# A nanobody against a Streptomyces RelE/ParE family toxin

A tryptophan, the only one in the target, lay on a strand beside the helices that made up much of the site. The target was a RelE/ParE family toxin from a Streptomyces type II toxin-antitoxin system, and the binder was a nanobody (VHH). All structures and binding outcomes here were computed by a predictive model, and none was measured in an experiment.

Target sequence: MTYEIIWEPEALAQAERFAKEDPAGVRQVFTAVDHLADDPRPDGAFGSADVLRIHVGVYRVMYEISDQQVRVSVIHLGRVR

Starting nanobody: QVQLQESGGGLEQPGGSLRLSCATSGVIVEHSSMGWYRQAPGKQRELVATFFRSGTPFYADFVEGRFTISRDNAKNTVYLQMNGLRPEDTAVYYCHALYFDPESDRYYRYWGQGTQVTVSS

In silico complex, binder last:
């Protein structure tokens, strides 16, 4: 089952801001988010049943899952360091 | 409805050039992010280049200045100029959009069907 990937505007703006200084790291973020479409609850994801976080290098991606709508919404991108 | 149609792929020699085009139907304008991903056999799909909604271009490190993303707003078309092609650039190249929907205040992801780029070794 493939989930639809949605980006909240703030999360996408954060990705753009980080990409100016760390293009390789942000590329990895986009790759990891793309994988959530096929595996929304990967090993290493943490948080609640519906709102999860994954680490991608120095970044933390926070996203919400709707299994009913088959949708993943990326709501926040932060830098751990 | 957003539709993305790629063209311009083909077979090329190492060091050669190709220009990919992605025609969009309707309006992929303001607040959208558009660009290109690629997927080689047995590999995961990876970002090549994109415009962020600000119009700032962003390139993956492996591009190393060889590719240039551009757009023609009058034609609703995004281009990827690929120079200095290498065998490792062989992949299906997909047009990609994060289209902003003002009613939901969210970006929705759309893919084209892909165009094959093959660089002989």

Residues were numbered sequentially along each chain, without an antibody numbering scheme. Each candidate was made from the current lead, the best design up to that point, and compared with it.

1. R to Q at position 109, in CDR3, improved the modelled interface greatly. The starting nanobody could not be placed reliably on the toxin, whereas this candidate docked with its Q109 against the target's strand residue I5. A shorter, neutral side chain may have suited that hydrophobic neighbour better than a charged arginine, though there were no earlier contacts to compare. This candidate became the current lead.

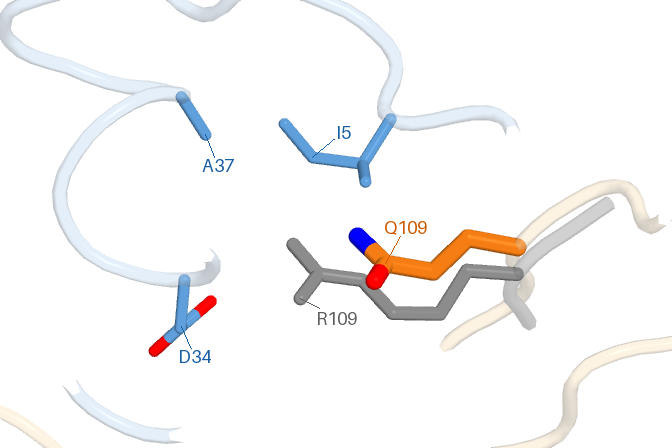
R to Q at position 109 near target I5, D34 and A37, with the old side chain in gray, the new one in orange and target residues in blue. Throughout, dashed lines are the polar contacts of just the one model drawn; the discussion ignores those that don't recur across predictions.

2. F to S at position 58, in CDR2, was predicted to diminish binding. The phenylalanine had rested on target A19, P23, V26 and R27, while serine made only a hydrogen bond to R27. Elsewhere, binder S33 and R53 formed polar contacts with target E16, and binder L47 reached R27, but binder F52, S54 and A60 lost contacts with target A15, E16 and R27, respectively. The rearrangement apparently did not make up for uncovering a mostly nonpolar patch, and the lead was unchanged.

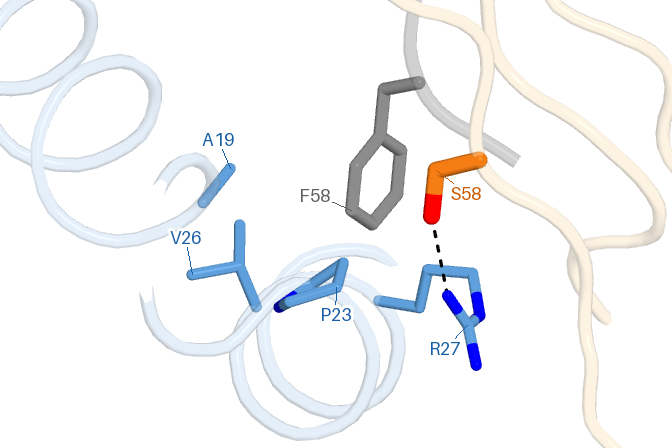
F to S at position 58, with target A19, P23, V26 and R27.

3. With S to P at position 54, in CDR2, the candidate scored below the current lead. The serine had hydrogen-bonded to target E16, whereas proline, which has no donor, made no lasting contact. Binder R53 gained a salt bridge to E16 and binder F52 reached target L12, while binder F58 slipped off target V26. The missing hydrogen bond or a stiffer loop could have been responsible. Serine was kept.

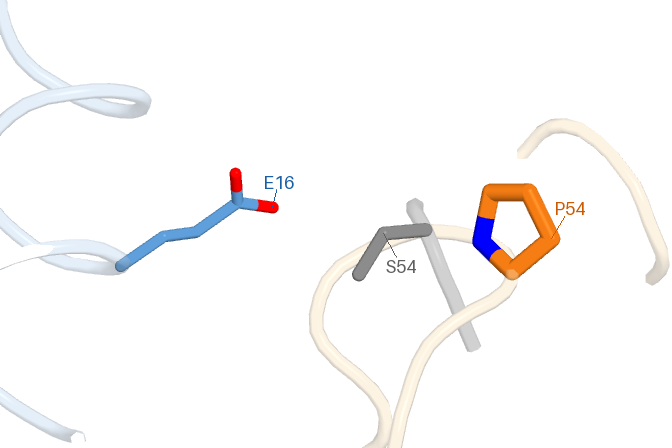
S to P at position 54, with target E16.

4. Predicted affinity was far lower with F to H at position 52, in CDR2. The phenyl ring had lain across target A15, E16, A19 and F30, and with histidine the nanobody no longer had a dependable placement. A smaller, polar ring was probably a poor match for a surface formed largely by alanines and a phenylalanine. The substitution was dropped.

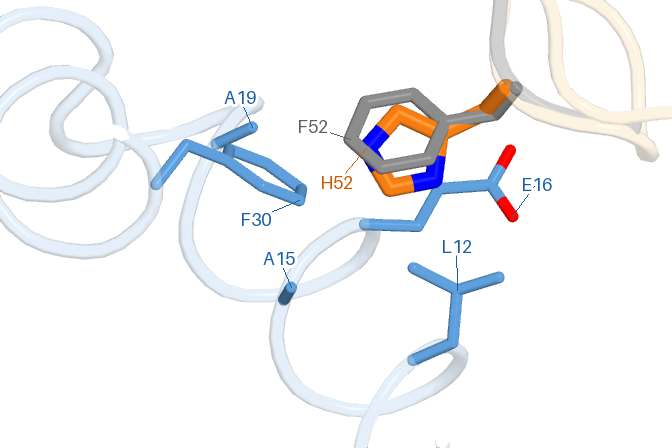
F to H at position 52, laid onto the earlier design's pose, with target L12, A15, E16, A19 and F30.

5. F to L at position 58, in CDR2, was predicted to boost binding strongly. Leucine retained the contacts with target P23, V26 and R27 and exchanged A19 for F30, while the binder's framework residue L47 settled against R27. Taken with the serine result, this suggested that the patch favoured a hydrophobic side chain, and that a branched one fitted better than a flat ring. The candidate took over as the current lead.

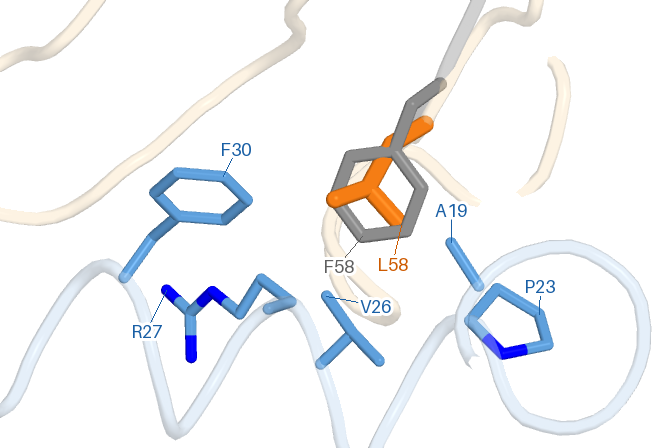
F to L at position 58, with target A19, P23, V26, R27 and F30.

6. After Y to H at position 107, in CDR3, the modelled interface deteriorated sharply. Both residues formed a main-chain hydrogen bond with target W7 and lay against W7, P9 and L12. The only contact lost was the packing of binder R106 against target E8, so the contacts did little to explain so large a fall. Tyrosine's larger ring may have covered this nonpolar surface more fully, and it stayed in the lead.

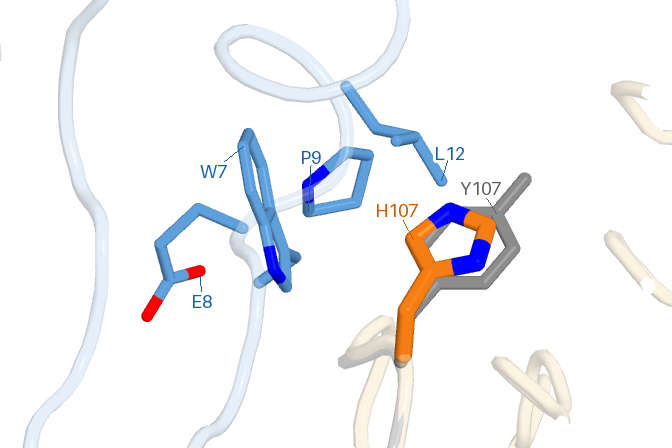
Y to H at position 107, with target W7, E8, P9 and L12.

7. D to G at position 105, in CDR3, left predicted affinity about the same. Aspartate had only grazed target E8 and P9, and glycine did likewise. Removing a negative charge near E8 brought no evident benefit, probably because the position sat at the rim of the interface. The substitution was not carried forward.

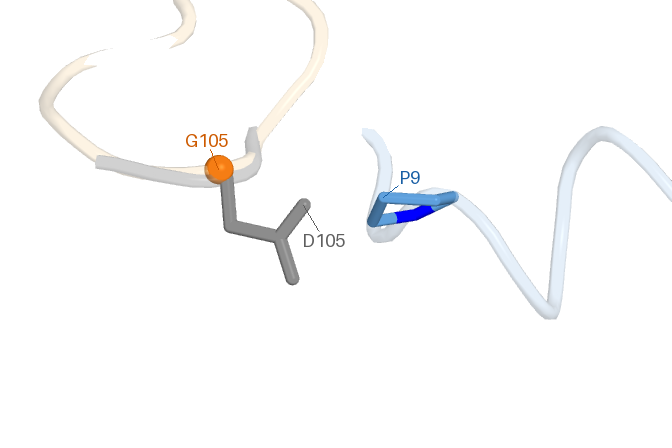
D to G at position 105, with target P9.

8. The candidate with Y to F at position 108, in CDR3, scored about level with the current lead. Either ring rested against I6 on the target's strand, which suggested that the ring supplied the contact and the hydroxyl added little. The lead retained tyrosine.

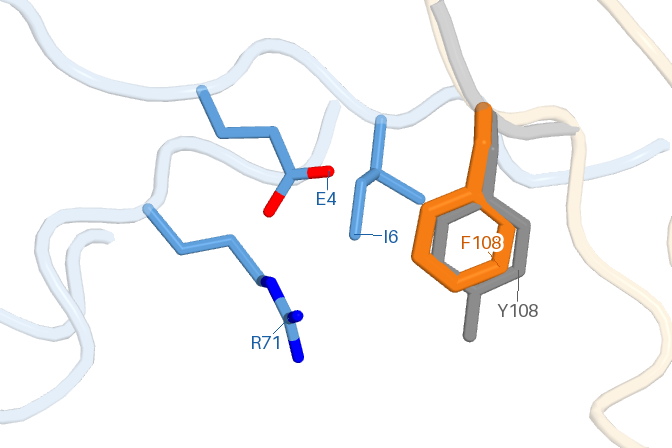
Y to F at position 108, with target E4, I6 and R71.

9. F to K at position 52 in CDR2, with D to W at position 105 and Q to V at position 109 in CDR3, was predicted to diminish binding severely. In the lead, binder F52 had covered target L12, A15, E16, A19 and F30, binder D105 had brushed target E8 and P9, and binder Q109 had met target I5. No trustworthy pose emerged for the candidate. A charged lysine on the largely nonpolar patch was a plausible cause, but the three effects could not be separated. None of the substitutions was kept.

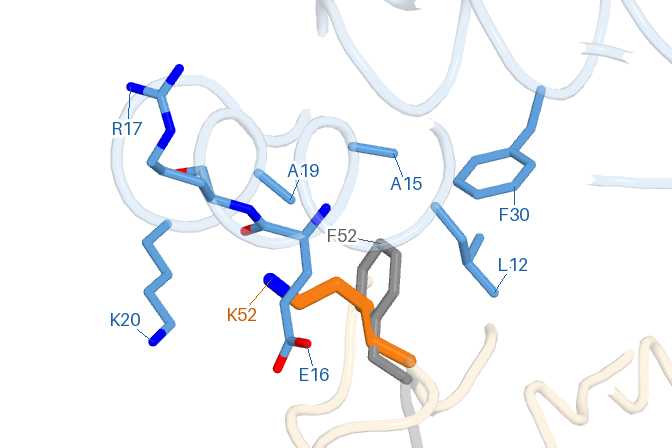
F to K at position 52, laid onto the earlier design's pose, with target L12, A15, E16, A19 and F30 among the residues drawn.

10. F to I at position 100, in CDR3, made no appreciable difference to predicted binding. Ring and branched chain alike made only glancing contact with target P9, so there was probably little packing to gain or lose. The current lead stood.

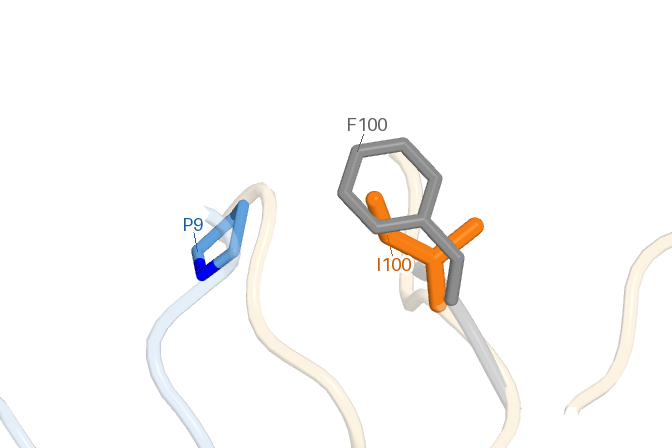
F to I at position 100, with target P9.

11. Predicted affinity held roughly steady with R to K at position 106, in CDR3. Lysine preserved the salt bridge to target E8 and the contact with target I6, although it did not pack against E8 as arginine had. A positive charge on a long side chain seemed to be enough. Arginine remained in the lead.

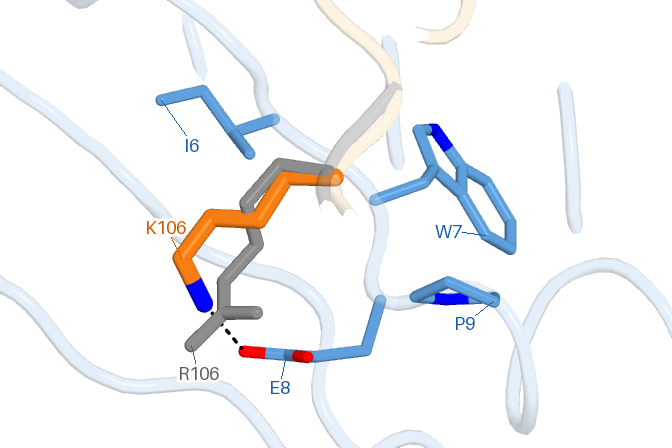
R to K at position 106, with target I6, W7, E8 and P9.

12. S to R at position 33, in CDR1, scored far below the current lead. Serine had made no persistent contact, whereas arginine reached target F30. In the binder's framework, Q44 gained a hydrogen bond to target H35, and W111 lost touch with target D34. A bulky, charged group beside F30, with no salt bridge to the target, may have been costly to bury and may have shifted the nanobody. The candidate was set aside.

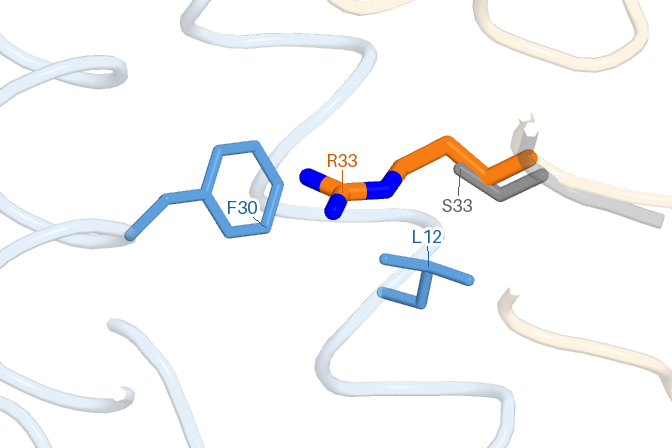
S to R at position 33, with target L12 and F30.

13. Combining F to K at position 52 in CDR2 with F to Y at position 100 and Q to I at position 109 in CDR3 gave much lower predicted affinity. The original residues had touched the target's helical patch around A15 and F30, its P9 and its I5, respectively, but this candidate could not be docked with any certainty. Every candidate lacking F52 had behaved this way, which pointed to that position without ruling out the other two substitutions. The lead stayed as it was.

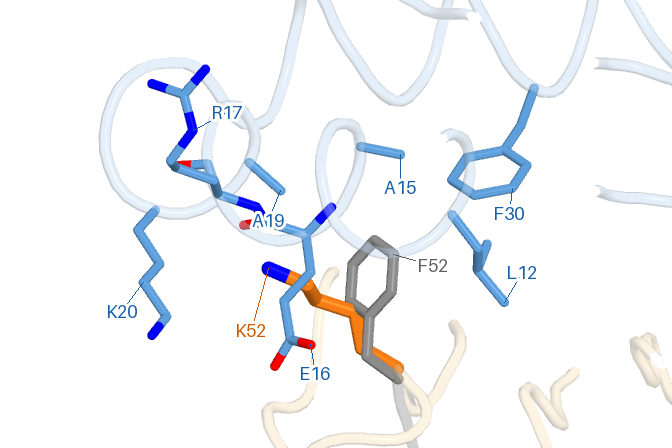
F to K at position 52, overlaid on the earlier design's pose, with target L12, A15, E16, R17, A19, K20 and F30.

14. T to I at position 56, in CDR2, left predicted binding essentially unchanged. Isoleucine gave up threonine's hydrogen bond to target E16 but still lay along target E16 and K20. Either that bond was worth little, or extra nonpolar contact with those long side chains offset its loss. Threonine was retained.

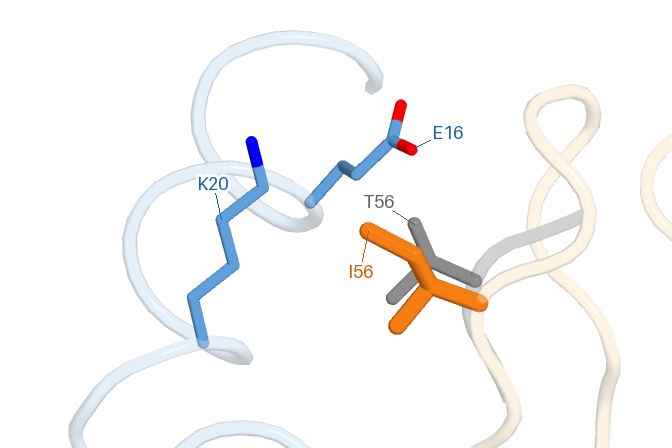
T to I at position 56, with target E16 and K20.

15. With S to V at position 33 in CDR1, L to I at position 58 in CDR2 and S to E at position 104 in CDR3, the modelled interface improved. Valine met target L12, where serine had had no regular partner. Isoleucine kept leucine's contacts with target P23, V26, R27 and F30, and position 104 made no sustained contact before or after. Binder R106 stopped packing against target E8. The new hydrophobic contact offered a possible explanation, but none of the three substitutions was tested alone. All were carried into the new lead.

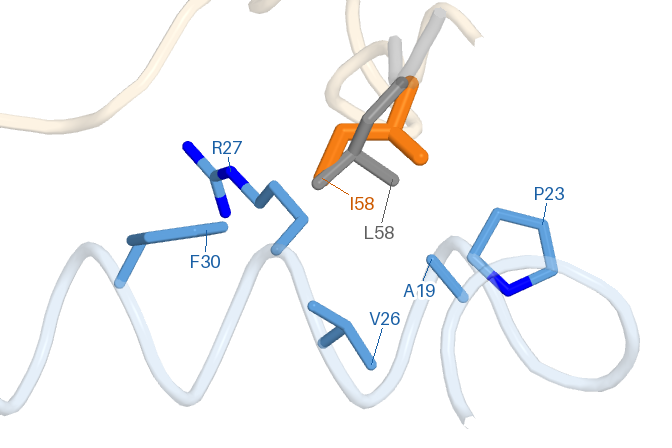
L to I at position 58, with target A19, P23, V26, R27 and F30.

16. D to G at position 105, in CDR3 of the new lead, scored about the same as that lead. Both residues again only skimmed target E8 and P9. Binder R106 regained its packing against E8 without evident benefit, suggesting that this contact mattered little. The substitution was not adopted.

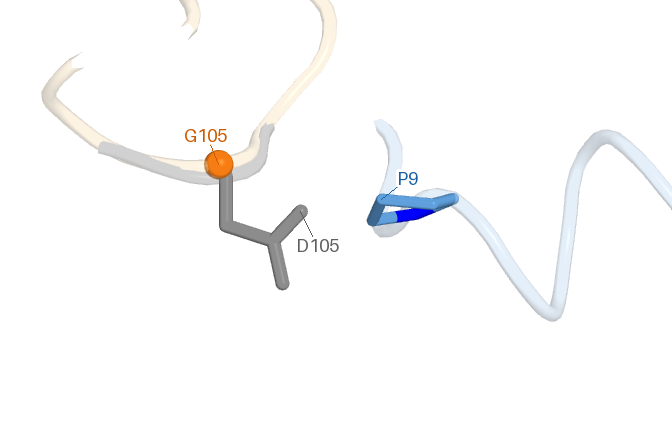
D to G at position 105, beside target P9.

The best design overall was candidate 15, which scored far above the starting nanobody and had a confidently predicted interface. It carried S to V at position 33, F to I at position 58 (by way of L), S to E at position 104 and R to Q at position 109.

Final nanobody: QVQLQESGGGLEQPGGSLRLSCATSGVIVEHSVMGWYRQAPGKQRELVATFFRSGTPIYADFVEGRFTISRDNAKNTVYLQMNGLRPEDTAVYYCHALYFDPEEDRYYQYWGQGTQVTVSS

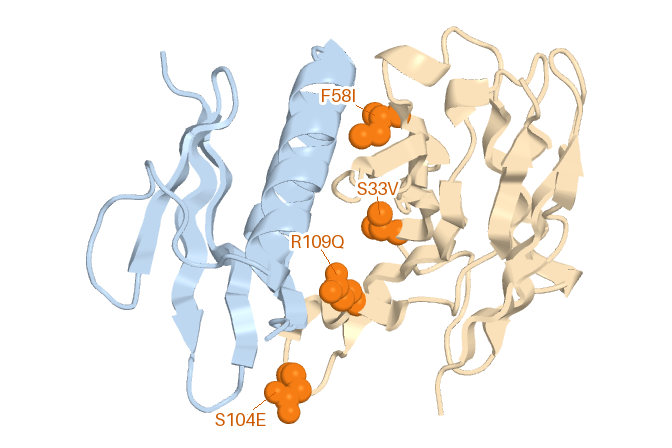
The whole final complex, with the target in pale blue, the binder in pale orange and the side chains that differ from the start as orange spheres.

On the target's helices, the predictions favoured hydrophobic side chains of a suitable shape. These were phenylalanine at binder position 52, over target A15, E16, A19 and F30, and leucine or isoleucine at position 58, over target P23, V26, R27 and F30. Position 33 accommodated a small residue, with valine reaching target L12, and serine at position 54 supplied a hydrogen bond to target E16. The binder's framework also took part, though it was never varied: R45 and E46 formed salt bridges with target D34 and R27, respectively, and L47 lay against target R27 and F30.

Along the target's strand, the predictions favoured glutamine over arginine at binder position 109, beside target I5, and tyrosine at position 107, against target W7, P9 and L12. Either tyrosine or phenylalanine served at position 108, on target I6, and either arginine or lysine at position 106, opposite target E8. Positions 56, 100 and 105 tolerated the single substitutions tried. The predictions argued against replacing binder F52, and against arginine at position 33, proline at 54, serine at 58 and histidine at 107.